# Tuning a helical minibinder against a Bacillaceae glutaredoxin

A loop leucine stands out at this site on a glutaredoxin from Bacillaceae, offering a hydrophobic knob to a 71-residue minibinder. All structures and outcomes here are computed predictions, and none comes from an experiment.

Target sequence: MRNVILYTKNPCSLCDEAKMMLELLQKDYSFNLIERDIETNDEWMERYHLLIPCVIIGEESFDGSQIDWDTLVRALQNGE

Starting binder: NREEIERLIKEYSERYEFIKEALKNSTSRRVYNLTEMVKDLLETIGEFSEEIQIEILEKIKERLDELEAAL

Predicted starting complex, target first:
């Protein structure tokens, strides 16, 4: 079962919304949702603090400006 | 330099407030996402070194340019 990685911080309304969309999509697509809090890791903070929420599906990466339902569905369909 | 960073923070904060008001009735997910990302970067920029603040300011400008294109 493939992994979908979500980089977040707290508080973050966009992160909460992205997580909710991904949890709903788990009803139709098979994947593990791995949430990574960038405040707990210096490498994640350095790499992702300008991009959060950031979603990684396979080899595709989406920053907060790119995340919507249709984008996530397309990425999940390509990975099937 | 510190003086230029402070000037840009002030300028981009003013642009952000204008754009937020101008697009307050937008239903676009992208507009909402961009606006929230700019807000967060402006609120947290003081926590970083000057070198990183410059990177943050470049990202803020990029996001503001995208938002202004949506006007």
């Amino acid at each position: 079962m493939r992994n979908v990685i979500l980089y977040t911080k707290n508080p973050c309304s966009l992160c909460d919304e992205a997580k909710m969309m991904l949890e709903l999509l788990q009803k139709d697509y098979s994947f593990n949702l791995i949430e990574r809090d960038i405040e707990t890791n210096d490498e994640w903070m350095e790499r992702y603090h300008l991009l959060i929420p950031c979603v990684i599906i396979g080899e595709e990466s989406f920053d907060g400006s790119q995340i919507d339902w249709d984008t996530l569905v397309r990425a999940l369909q390509n990975g099937e | 330099n510190r003086e230029e960073i402070e000037r840009l923070i002030k300028e981009y904060s003013e642009r952000y407030e204008f754009i937020k008001e101008a697009l307050k009735n937008s239903t676009s997910r992208r507009v909402y996402n961009l606006t929230e990302m700019v807000k967060d970067l402006l609120e947290t920029i003081g926590e970083f070194s000057e070198e990183i603040q410059i990177e943050i300011l470049e990202k803020i400008k990029e996001r503001l340019d995208e938002l202004e294109a949506a006007l």

That leucine is target L50, and binder I56 and K59 rest against it from helix 3, while R63 forms a salt bridge with target D63. On binder helix 2, Y32, N33 and E36 surround target L14, and L34 and M37 cover target S65. Binder R29 and D40 pair with target E17 and K9, respectively.

Each variant is built on the baseline, the best design so far, and compared with it. Substitutions always refer to the binder.

## Helix 2 at the target's G64 and S65

N33F underperforms the starting design in silico by a wide margin. The asparagine lies against target L14 and hydrogen-bonds to the backbone of target G64 and I67; with phenylalanine, no reliable binding pose emerges. The ring cannot replace those bonds and is probably too bulky for such a close approach.

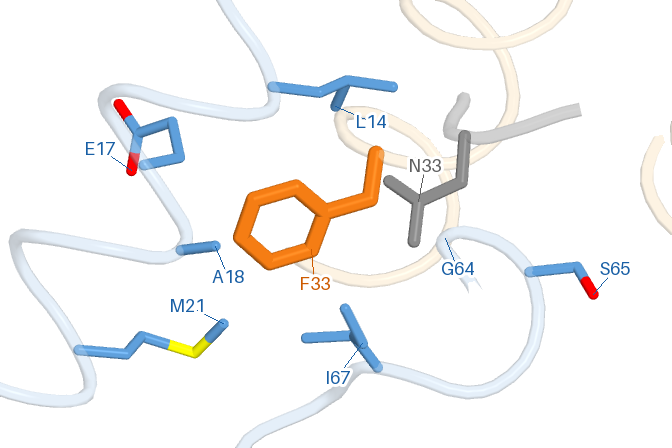
N33F is shown near target L14, G64, S65 and I67, with the old side chain gray, the new one orange and target residues blue. The close-ups each come from a single predicted structure, whose polar contacts are dashed; a bond that most other predictions lack is treated as absent in the text.

L34R also underperforms badly. Leucine rests on target S65, whereas the arginine variant cannot be placed with confidence. A long, charged side chain may be costly to accommodate where a compact nonpolar one fits.

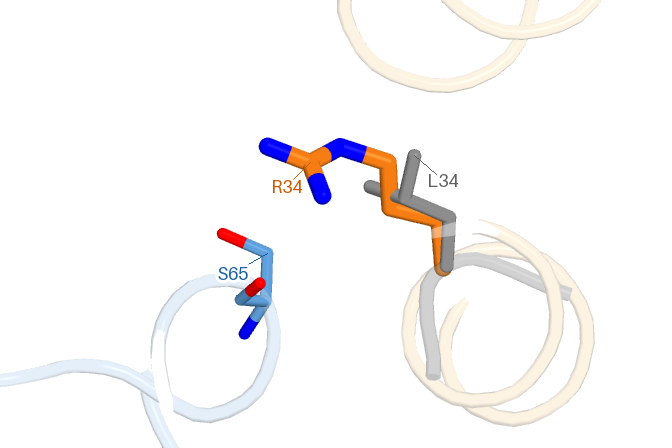
L34R appears beside target S65, with the variant laid onto the earlier design's pose.

## Helix 3 outside the contact surface

With E51K, the design underperforms the baseline. Binder E51 has no persistent contact with the target, yet reversing its charge leaves the pose uncertain. The contacts do not explain this result.

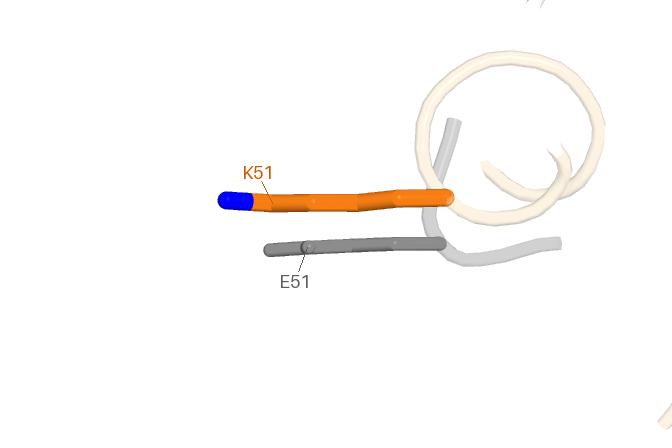
E51K is shown with no target residue close enough to draw.

## The middle of helix 2

M37V underperforms heavily in silico. Methionine reaches target L51, G64 and S65, and the valine variant has no dependable pose. Valine is plausibly too short to fill this space.

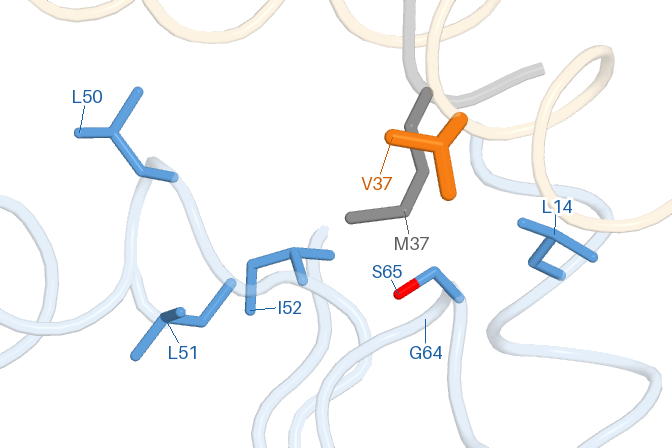
M37V is shown among target L14, L51, G64 and S65.

M37L underperforms too, though less severely. Leucine keeps more of the hydrophobic bulk that methionine sets against target L51, G64 and S65, but the pose is again uncertain. Shape seems to matter along with size.

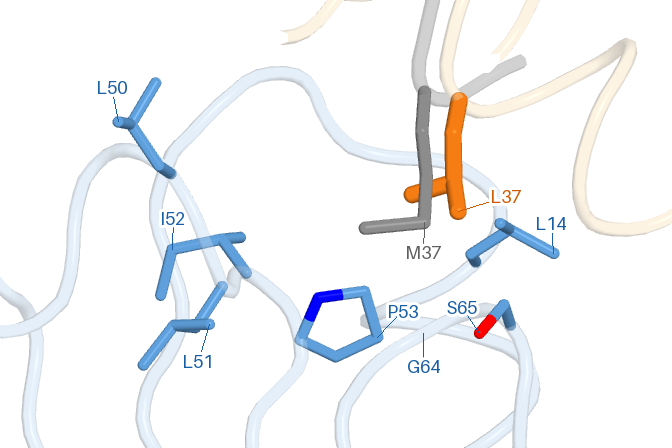
M37L appears with target L14, L51, P53, G64 and S65.

## Around the target's H49 and L50

L41H outperforms the baseline in silico by a large margin and is carried forward. Leucine only grazes target H49 and L50, while histidine settles against L50. Binder R63 also trades its salt bridge with target D63 for a hydrogen bond to the target L50 backbone. The flat, partly polar ring may seat the loop better, although its direct effect cannot be separated from that rearrangement.

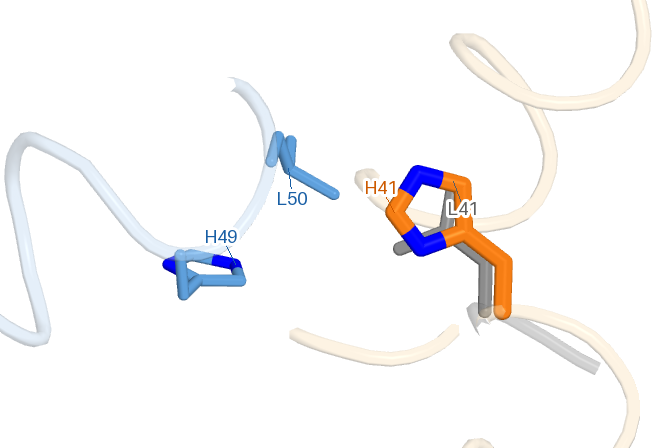
L41H is shown beside target H49 and L50.

Adding I52Q gives a variant that outperforms the L41H design and becomes the baseline. Binder I52 brushes target H49; glutamine makes no lasting target contact, but binder F48 now lies against that histidine. Removing the branched side chain may let the two rings meet.

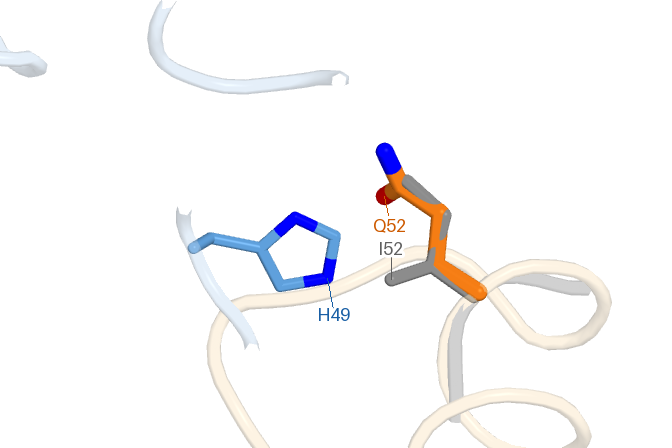
I52Q appears next to target H49.

R63Y underperforms this baseline. The arginine's hydrogen bond to the target L50 backbone gives way to glancing contact with target L50 and S65. Binder M37 shifts from target L51 to L14, binder N33 loses target L14, and binder K59 loses target L50. The rigid ring apparently cannot reproduce arginine's flexible reach.

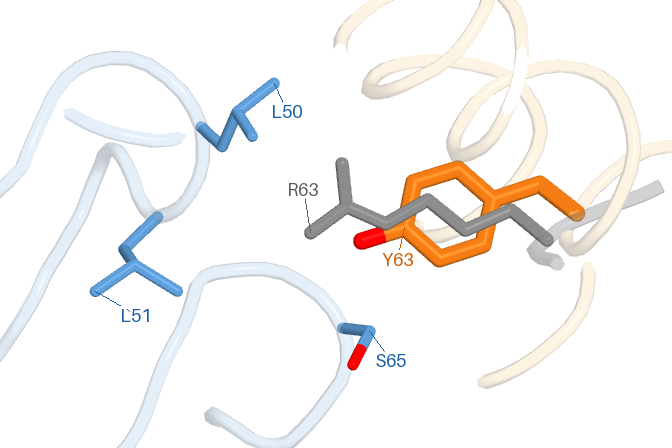
R63Y is shown with target L50, L51 and S65.

## The charged flanks of helix 2

The R29L variant underperforms in silico. Arginine's salt bridge with target E17 is replaced by leucine contact with target D68, and binder N33 no longer rests on target L14 or S65. The lost charge pair is one possible cause, and an awkward fit of the branched leucine is another.

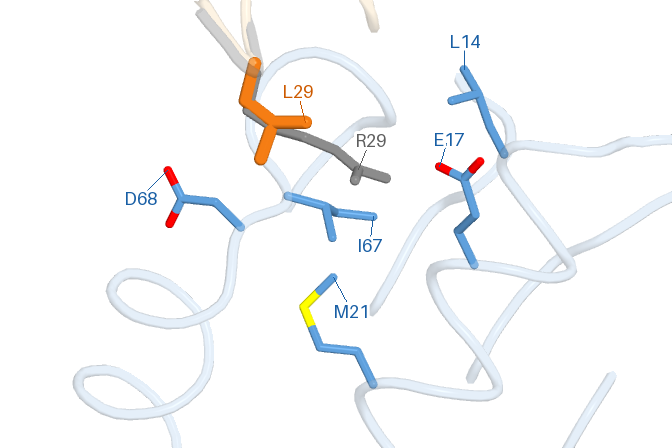
R29L appears near target L14, E17 and D68.

D40P underperforms by a long way. The salt bridge with target K9 disappears, and proline finds no stable partner. Binder N33 and F48 also lose contact with target L14 and H49, respectively. Proline lacks a backbone amide hydrogen, so it probably distorts helix 2 as well as removing the charge.

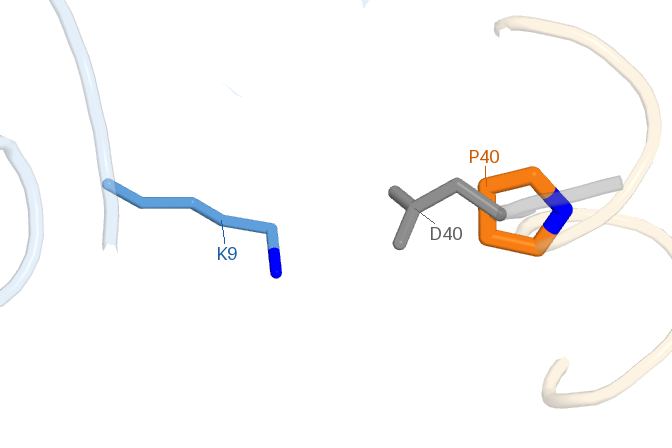
D40P is shown opposite target K9.

## Helix 1 behind the interface

I19L outperforms the baseline in silico and joins L41H/I52Q. Neither side chain touches the target consistently, but binder R63 regains its salt bridge with target D63 while keeping its backbone hydrogen bond. Leucine generally suits helices better than isoleucine and may adjust the binder's internal packing, an indirect explanation that the contacts cannot confirm.

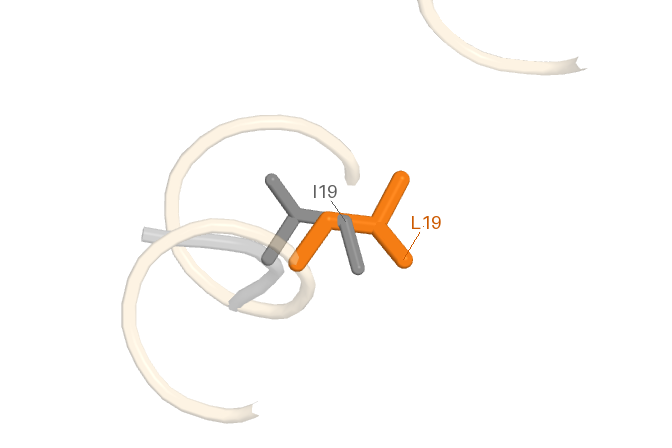
I19L is shown with no target residue near enough to include.

## Side chains facing the target's L50, K9 and L51

K59L sharply underperforms the I19L/L41H/I52Q baseline. Both lysine and leucine contact target L50, but binder I56 loses target H49. Lysine may suit this spot because its carbon chain can lie along the target leucine while its charged tip stays in water. The small contact change does not fully account for so large a drop.

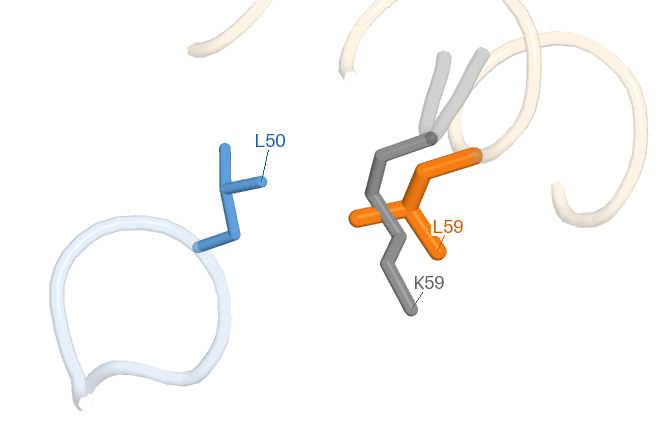
K59L appears against target L50.

With D40Q, the design underperforms in silico. Glutamine only skims target K9, where aspartate forms a salt bridge, and binder N33 loses target L14. Since glutamine is comfortable in helices, this suggests that the negative charge itself is useful.

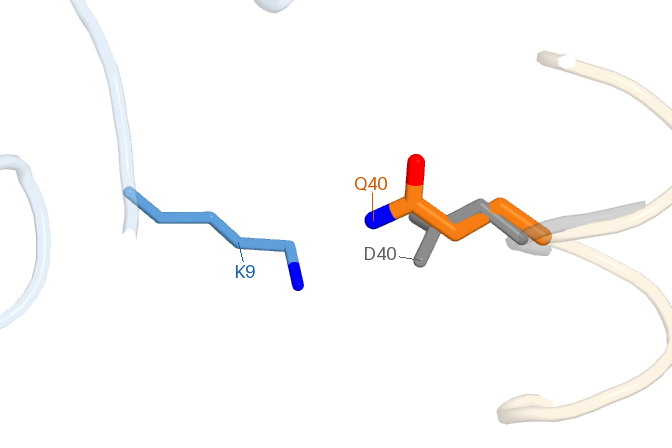
D40Q is shown beside target K9.

M37I comes out about level with the baseline, so methionine stays. Isoleucine keeps target G64 and S65 and exchanges target L51 for L14, while binder R63 loses its salt bridge. Its extra carbon relative to valine and different branching from leucine may allow this alternative fit. Those substitutions were made on the starting design, however, so the present baseline could simply be more tolerant.

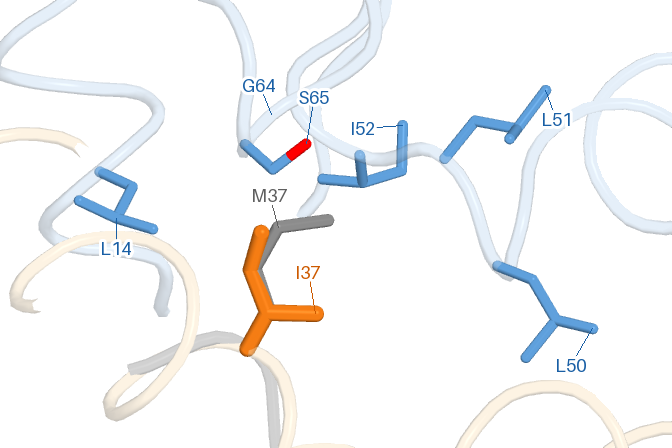
M37I appears among target L14, L51, G64 and S65.

## Arginines facing the target's D63 and E17

R63Y, now on the baseline containing I19L, underperforms severely. Tyrosine rests on target S65 but gives up both the hydrogen bond to the target L50 backbone and the salt bridge with target D63. Binder R30 and Y32 gain contact with target S65 and E17, while binder R29, N33 and L34 lose target D68, L14 and S65, respectively. The penalty may be larger than before because arginine does more in this background.

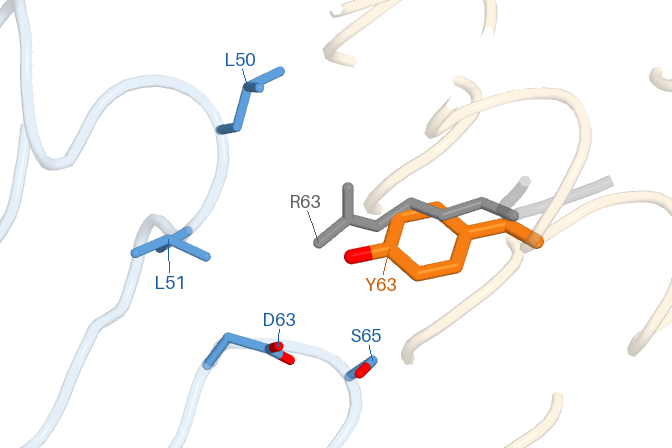
R63Y is shown with target L50, L51, D63 and S65.

R29M roughly matches the baseline in silico and is not retained. Methionine keeps contact with target D68 and loses the salt bridge with target E17. Binder Y32 now leans on that glutamate, and binder N33 loses target L14. The salt bridge therefore looks replaceable, and the earlier R29L result may reflect leucine's shape or the different baseline.

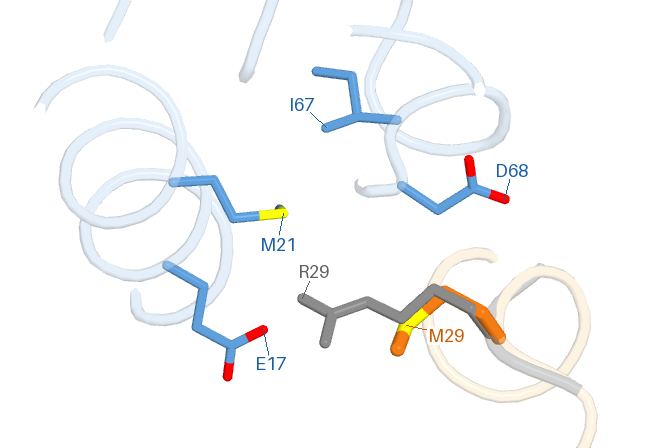
R29M appears near target E17, M21, I67 and D68.

## The interface as a whole

The best design is I19L/L41H/I52Q, which far outperforms the start in silico and has a confidently predicted interface.

Final binder: NREEIERLIKEYSERYEFLKEALKNSTSRRVYNLTEMVKDHLETIGEFSEEQQIEILEKIKERLDELEAAL

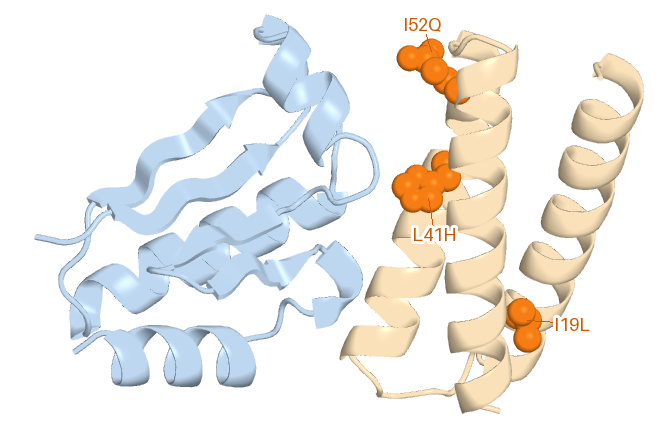
The final complex is shown with the target pale blue, the binder pale orange and the I19L/L41H/I52Q side chains as orange spheres.

The predictions favor a helix fitted closely over target L14, G64 and S65. On the binder, that means a small hydrogen-bonding amide at 33, a nonpolar leucine at 34 and methionine at 37, with isoleucine tolerated there in the improved background. Binder Y32 and E36 also cover target L14, though neither is varied.

Around target H49 and L50, the predictions favor binder histidine at 41, glutamine at 52 and lysine at 59, supported by contacts from F48, E55 and I56. They also prefer aspartate at 40 for target K9, arginine at 63 for the target L50 backbone and D63, a long flexible side chain at 29, and leucine behind the interface at 19.

The substitutions to avoid, by the same predictions, are aromatic rings at binder positions 33 and 63, arginine at 34, valine or leucine at 37, proline or a neutral amide at 40, lysine at 51, and leucine at 29 or 59.